Engineer: The target is a PqqD family protein from Bacillota, possibly a single domain of it, with this sequence: MKKNNNVISENYLERKPARPEGISWSADENGIVTLDIENTGAFNRIAQKLLKKPKVTHIHLDEIGSFVWPLLDGEKNIIELGKEVEKHFGEKANPLYERLAKYFQILDSYHFVEWK

The starting design is a 90-residue minibinder: EEEEEEEEEEIKEFFQNFLEAVEELIAEASKDNDDDDDDDFTIEIYLGLEYLEKGKYMLTMYAYVIDGGKPSYKFEMMFYFDDEEEEEEQ

A model of the two together, with the target as the first chain:
């Protein structure tokens, strides 16, 4: 399979992600972040098709996502965020910027990130 | 910037399929028409991006449906990203 060979542009890494104001979140004692979604965006489809309405949808981020989420302040670009991720995770984060870019593409697809 | 649109569509399709599968699970859980009057349930989704090797990733998503404070169902889907061709190592 031959996808494009430039999945992530350099301009993408210069963008500054921020947490959307409408998403509440918390971190547990291990640092794992949970997003509290009130059935907006893509997850609203589940609520619309059910006779019952979910009270809340919780999104539990993985270890790297949980580390990054609190750092999203609209001031740091992805390159700067990557330096913090590399410092904390070392080789577990490789290939650093490819993983981060994919991670942000996923979040962006569900409107879990705003760009400044 | 245009390069990102194709992968976003693939990710959206994966997520839509995941949500549809979760919906079918919830509908199946309600097939007995049991009286679950608590009316409130939560959906717990775990999202993980795992690196397998250069250019290959696995997005794992699984959902638990919590009805009345007890887990009812678990569903898992995995999406493999393969940004490079398998022939590269030949």
């Amino acid at each position: 399979m031959k996808k494009n060979n430039n999945v992530i542009s350099e301009n993408y890494l210069e963008r500054k992600p921020a947490r959307p104001e409408g998403i509440s979140w918390s971190a547990d004692e291990n640092g794992i972040v949970t997003l509290d979604i009130e059935n907006t965006g893509a997850f609203n489809r589940i609520a619309q098709k059910l006779l019952k309405k979910p009270k809340v949808t919780h999104i539990h981020l993985d270890e790297i996502g949980s580390f990054v989420w609190p750092l999203l302040d609209g001031e740091k670009n992805i390159i700067e965020l990557g330096k913090e991720v590399e410092k904390h995770f070392g080789e577990k984060a490789n290939p650093l910027y490819e993983r981060l870019a994919k991670y942000f593409q996923i979040l962006d697809s569900y409107h879990f990130v705003e760009w400044k | 910037e245009e390069e990102e649109e194709e992968e976003e569509e693939e990710i959206k399709e994966f997520f839509q399929n995941f949500l549809e599968a979760v919906e079918e699970l919830i509908a199946e859980a309600s097939k007995d028409n049991d009286d679950d009057d608590d009316d409130d349930f939560t959906i717990e989704i775990y999202l993980g991006l795992e690196y397998l090797e250069k250019g290959k990733y696995m997005l794992t998503m699984y959902a638990y449906v919590i009805d009345g404070g007890k887990p009812s169902y678990k569903f898992e889907m995995m999406f493999y990203f393969d940004d490079e061709e398998e022939e590269e190592e030949q």

How does it sit?

Analyst: All structures and outcomes here are predictions, with no measured affinities behind them. The binder's first strand pairs with the target's backbone from Lys55 to Asp62. Its first helix lies across target Phe43, Ile46, Leu50 and Tyr110, while its other strands meet the target helix bearing Lys102 and Ile106. This design is the baseline until another beats it.

Engineer: What do the binder edits Phe41His and Tyr57Glu do together?

Analyst: The pair is disfavored by the calculation. In the baseline, binder Phe41, on the first strand, rests against target Leu50 and Lys52 to Pro54, and binder Tyr57, on the second, against target Lys102. The new design has no reliable pose. Losing hydrophobic surface may matter, but neither edit can be singled out.

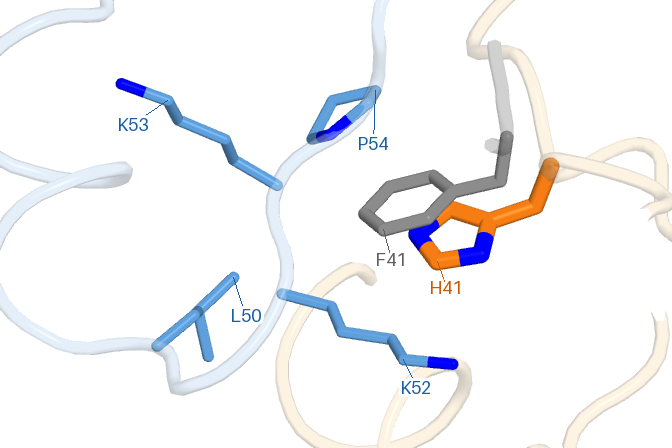
Phe41His beside target Leu50, Lys52, Lys53 and Pro54, with the old side chain gray, the new one orange and target residues blue. Dashes in these pictures mark polar contacts in a single prediction; a bond that most other predictions lack is treated as absent in the text.

Engineer: And Glu44Asp with Tyr51Leu?

Analyst: They are expected to reduce affinity. On the first strand, binder Glu44 hydrogen-bonds to target His58 and His60, and binder Tyr51 touches target Pro95 and Arg99. Both replacements are shorter and might not reach, but no dependable pose emerges to show it.

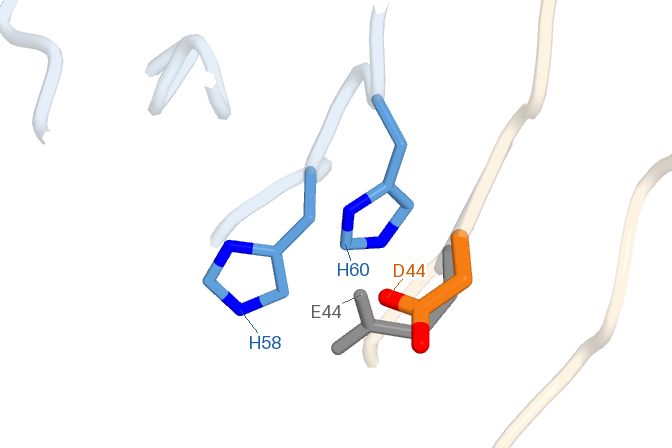
Glu44Asp with target His58 and His60.

Engineer: What about Glu4Tyr?

Analyst: It is predicted to be tolerated. Binder Glu4, early in the first helix, has no steady partner. Tyrosine reaches target Asn6, a peripheral contact that seems to add little.

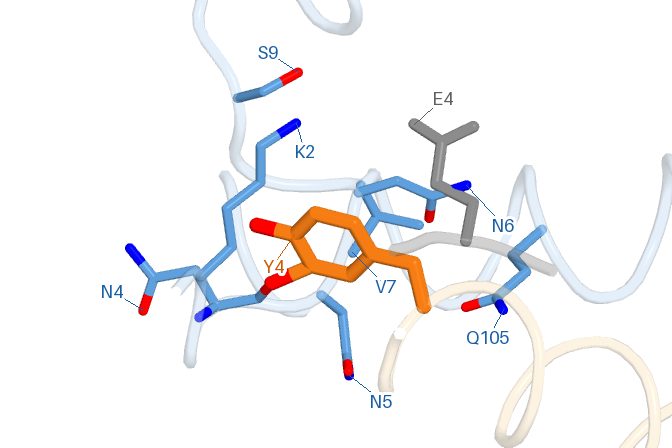
Glu4Tyr near target Asn5, Asn6 and Val7.

Engineer: Glu44Leu?

Analyst: That is predicted to be damaging, and the pose becomes uncertain. Leucine cannot make glutamate's hydrogen bonds to target His58 and His60, which suggests this site needs a polar side chain.

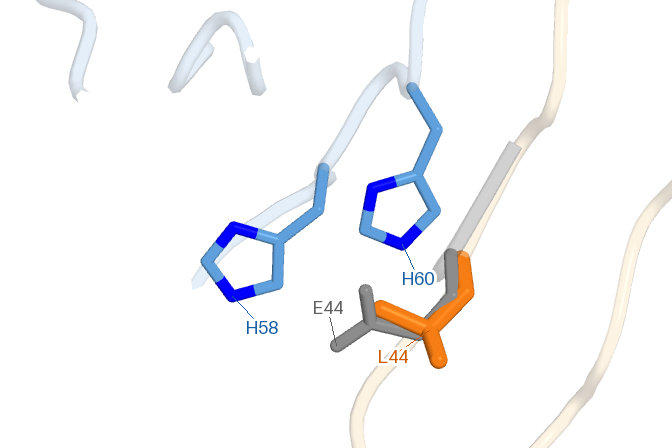
Glu44Leu with target His58 and His60.

Engineer: How does Glu23Ser fare?

Analyst: The calculation favors it, and it becomes the baseline. This first-helix position gives up a salt bridge with target Lys49 and touches target Leu50 instead. Binder Ile11 also gains target Ser109 and Tyr110, so the helix may settle better.

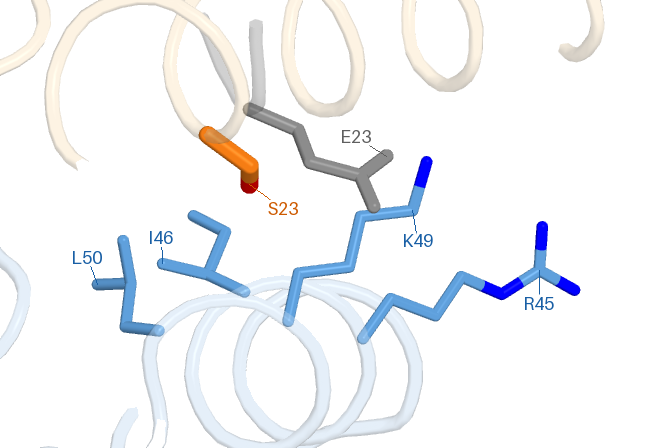
Glu23Ser near target Ile46, Lys49 and Leu50.

Engineer: Suppose that position then takes Ser23Gln.

Analyst: Binding is predicted to diminish. Glutamine touches target Leu50 just as serine does. A distant hydrogen bond from binder Gly55's backbone to target Glu98 disappears, but the local contacts don't explain the result.

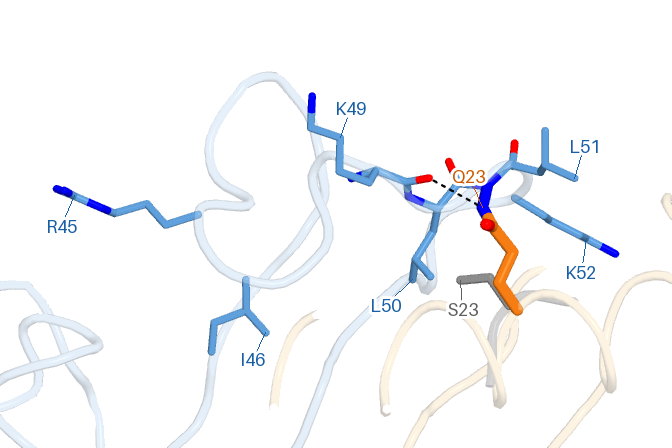
Ser23Gln near target Lys49, Leu50 and Leu51.

Engineer: What does Tyr57Arg do?

Analyst: It is expected to reduce affinity sharply. In this baseline, binder Tyr57 hydrogen-bonds to target Glu98 and lies against Glu98, Arg99 and Lys102. Arginine yields no trustworthy pose, plausibly because it removes the ring and puts positive charge beside two basic residues.

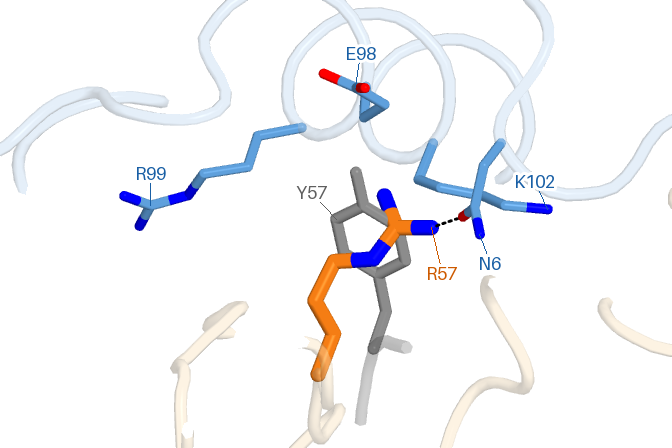
Tyr57Arg with target Glu98, Arg99 and Lys102.

Engineer: And Asp40Asn?

Analyst: The calculation is essentially indifferent. Binder Asp40, in the loop before the first strand, touches target Lys55, while asparagine has no lasting partner. That contact looks dispensable.

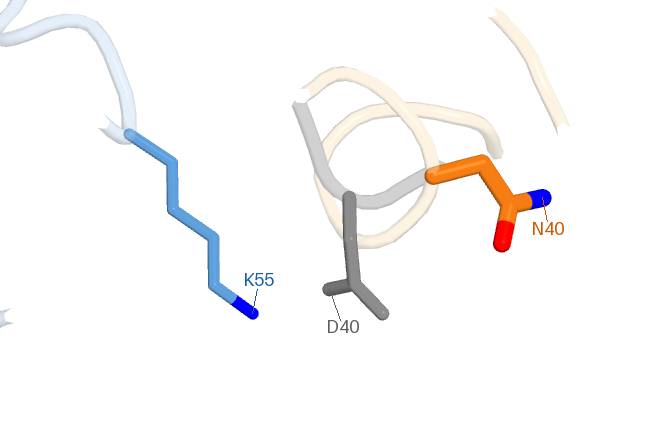
Asp40Asn with target Lys55.

Engineer: What about Glu1Ser with Tyr57Trp?

Analyst: Together they are predicted to boost binding, and both enter the baseline. Binder position 1 has no steady target contact either way. Trp57 keeps tyrosine's partners and extends to target Pro95. A broad ring should suit proline and the aliphatic stems of charged residues, though the benefit can only be assigned to the pair.

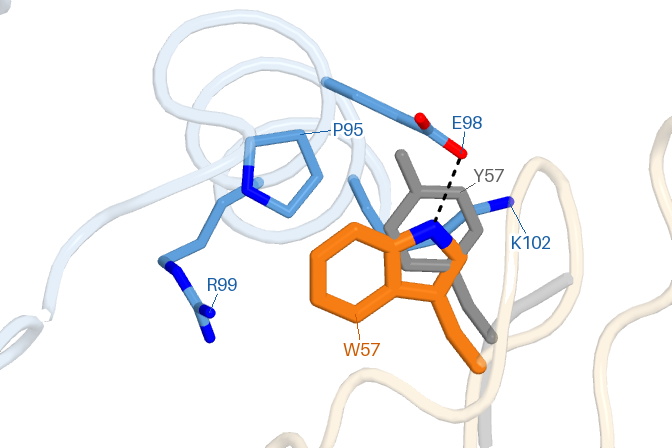
Tyr57Trp with target Pro95, Glu98, Arg99 and Lys102.

Engineer: Ile43Ala?

Analyst: It is predicted to be tolerated. Like isoleucine, alanine touches target Pro54 and pairs with the backbone of Val56 and His58. This strand position seems to work mainly through its main chain.

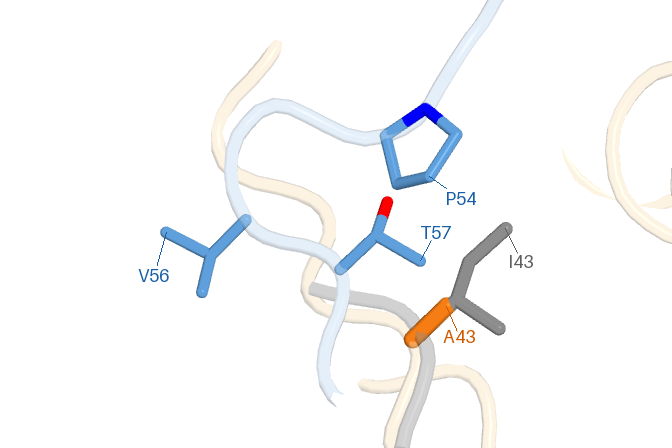
Ile43Ala near target Pro54, Val56 and Thr57.

Engineer: How about Glu7Asp with Leu49Phe?

Analyst: The calculation strongly disfavors them. On the binder's helix, Asp7 keeps the salt bridge to target Lys102 but loses the hydrogen bond to Gln105. On its first strand, Phe49 still touches target Lys102 and Ile106 but trades Tyr103 for Arg99. The ring may fit leucine's niche poorly, although the edits aren't separated.

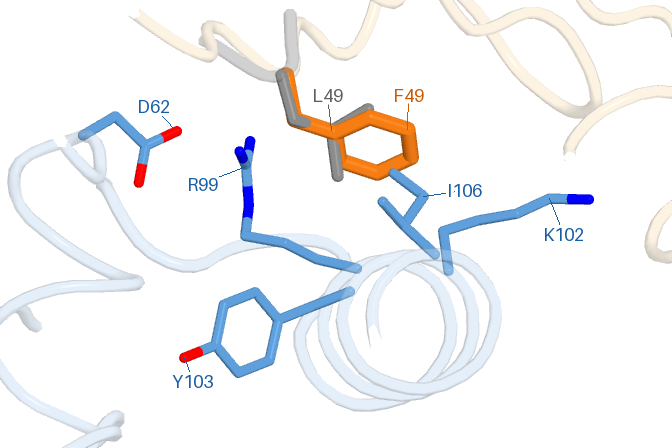
Leu49Phe among target Asp62, Arg99, Lys102, Tyr103 and Ile106.

Engineer: And Glu8Asp?

Analyst: Expected affinity hardly moves. This helix position goes from resting against target Ser109 to hydrogen-bonding with it, but comes close to the like charge of target Asp108. The effects may cancel.

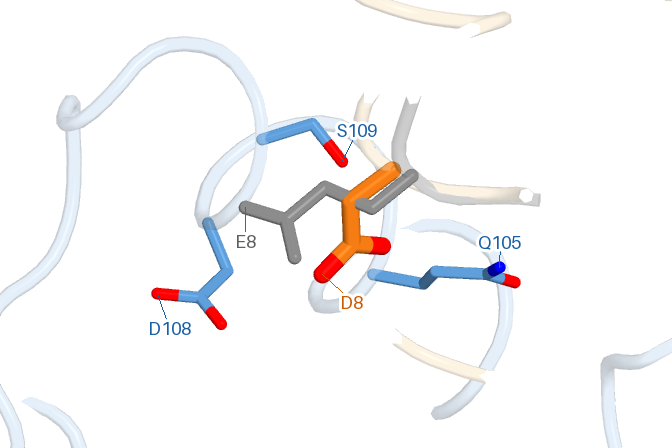
Glu8Asp near target Gln105, Asp108 and Ser109.

Engineer: What happens with Glu7Arg?

Analyst: It is predicted to be neutral. Arginine loses the salt bridge to target Lys102 and the hydrogen bond to Gln105, which it merely grazes. Neither bond appears essential.

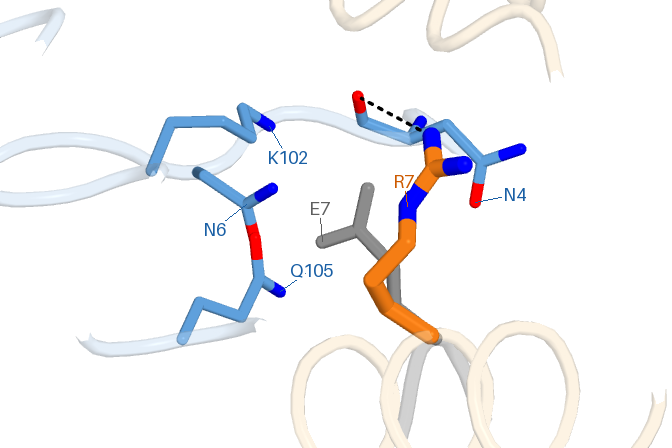
Glu7Arg near target Lys102 and Gln105.

Engineer: What does Ser23Gln do on this baseline?

Analyst: Here it is predicted to be tolerated. Both residues touch target Leu50 and hydrogen-bond to the backbone of Leu51 and Lys52, and glutamine also leans on Leu51. Its earlier penalty may therefore depend on the surrounding design.

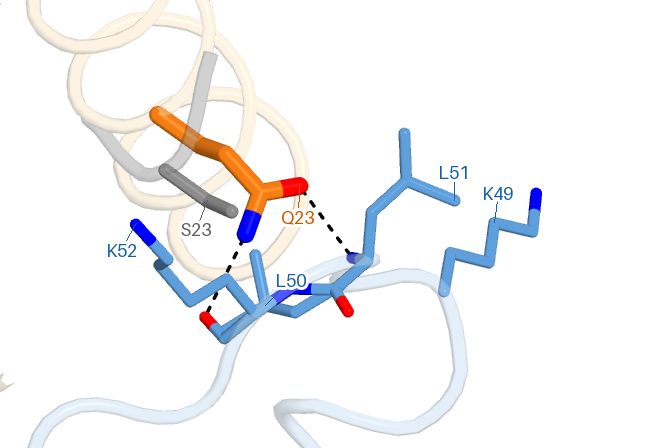
Ser23Gln with target Leu50, Leu51 and Lys52.

Engineer: Ala27Val with Phe41Tyr?

Analyst: The calculation shows no real preference. Binder position 27, on the helix, switches from target Leu51 to Leu50. Tyr41 keeps the ring contacts with target Lys52, Lys53 and Pro54 and adds a hydrogen bond to Lys52's backbone, with no evident net gain.

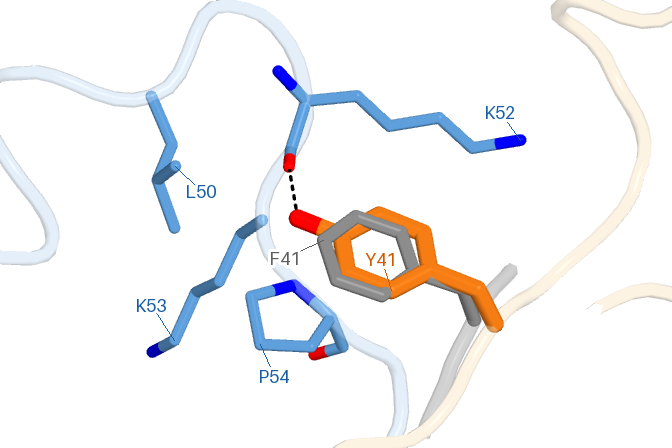
Phe41Tyr beside target Leu50, Lys52, Lys53 and Pro54.

Engineer: And Glu7Tyr with Glu44Asn?

Analyst: These are predicted to be damaging. Binder Tyr7 gives up target Lys102 and Gln105 and only brushes Asn5. Binder Asn44 keeps the hydrogen bond to target His60 but not to His58. The whole pose shifts, and either edit could be responsible.

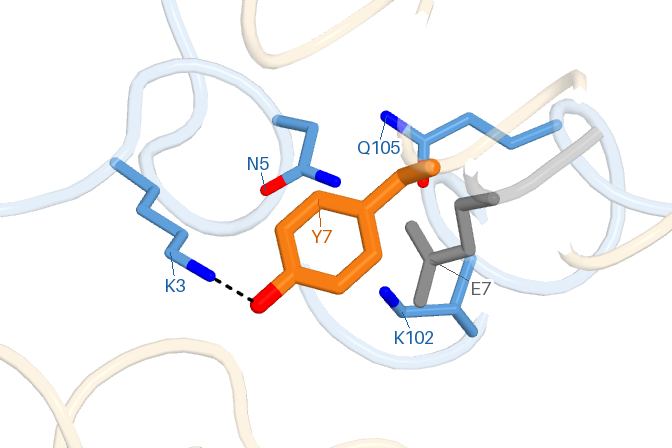
Glu7Tyr near target Asn5, Lys102 and Gln105.

Engineer: What about Leu47Lys?

Analyst: It is expected to reduce affinity. Lysine preserves the strand's backbone bonds to target His60 and Asp62 and still touches Ile59. The likely cost is placing a charge against that hydrophobic side chain.

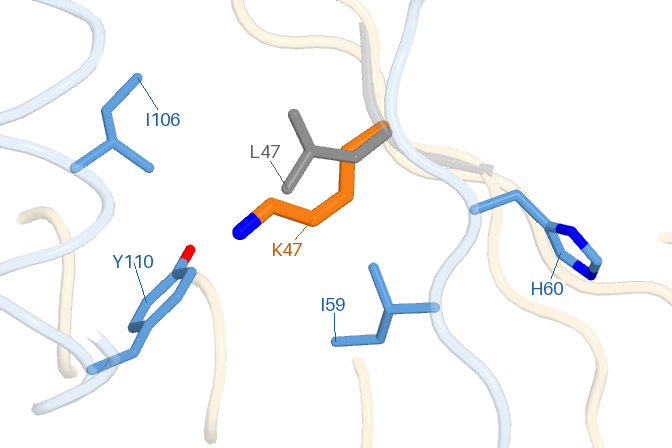
Leu47Lys near target Ile59, His60, Ile106 and Tyr110.

Engineer: Ile43Phe with Phe81Leu?

Analyst: The combination is predicted to diminish binding. Binder Phe43 adds target Thr57 to its contacts, while Leu81, on the binder's third strand, keeps target Lys102 but loses Ile106. Crowding at the former or poorer hydrophobic cover at the latter could account for it.

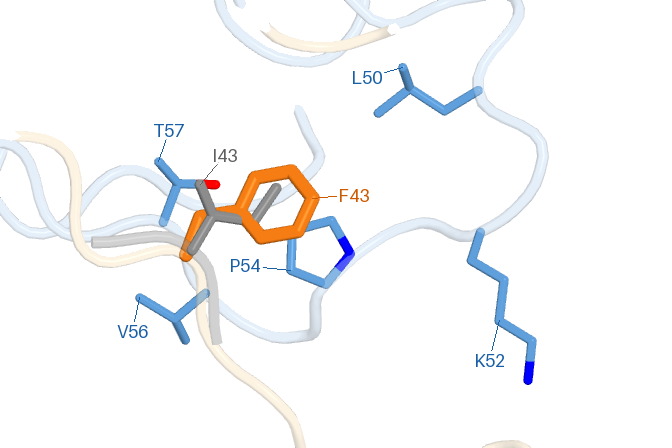
Ile43Phe near target Pro54, Val56 and Thr57.

Engineer: And Glu44Gln?

Analyst: It is predicted to be advantageous and becomes the baseline. Glutamine stays against target His58, without the hydrogen bond there, and still bonds to His60, while binder Ile45 gains target Thr57. It may offer glutamate's reach and polarity without the cost of shielding a charge from water. That fits the poorer results with leucine and the shorter aspartate and asparagine, though those two came with other edits.

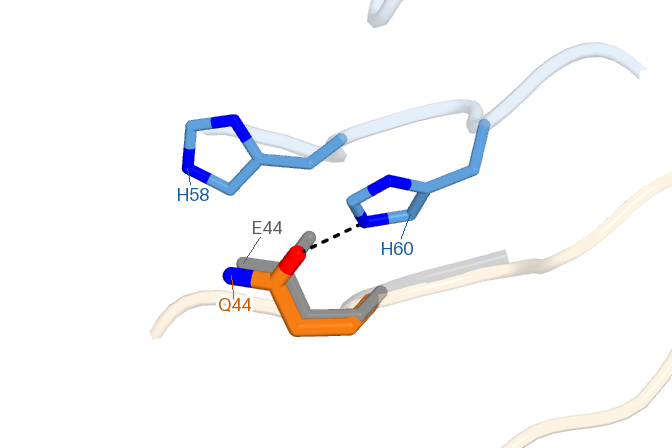
Glu44Gln with target His58 and His60.

Engineer: Which design comes out best overall?

Analyst: The one carrying Glu1Ser, Glu23Ser, Glu44Gln and Tyr57Trp. The calculation favors it far above the start and is confident of its interface. Its sequence is: SEEEEEEEEEIKEFFQNFLEAVSELIAEASKDNDDDDDDDFTIQIYLGLEYLEKGKWMLTMYAYVIDGGKPSYKFEMMFYFDDEEEEEEQ

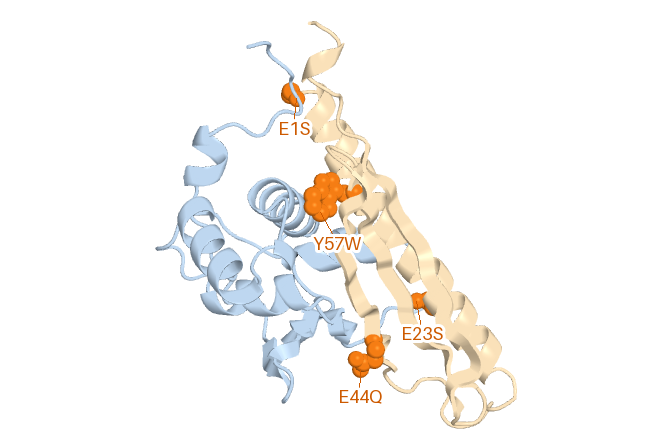
The final complex, with the target pale blue, the binder pale orange and side chains that differ from the start as orange spheres.

Engineer: So what does this target want from a binder?

Analyst: The predictions favor a strand paired with target Lys55 to Asp62. Along it, they favor an aromatic ring at binder position 41, a long, neutral, polar side chain at 44 facing the target's histidines, and leucines at 47 and 49 against target Ile59 and Ile106. Position 43 can be small.

Binder Ile11, Phe15 and Leu19 cover the hydrophobic surface around target Phe43, Ile46 and Tyr110, though no edit probes them. Serine is favored over glutamate at binder position 23. The best design also has a broad ring at 57, spanning target Pro95 to Lys102, and keeps Phe81 against target Ile106.

The predictions argue against positive charge at binder positions 47 and 57, leucine at 44 and, less certainly, shorter side chains at 44 or extra bulk at 49. Single edits at binder positions 4, 7, 8 and 40 change little, so the strand pairing and the packing around it appear to matter more than peripheral charge pairs.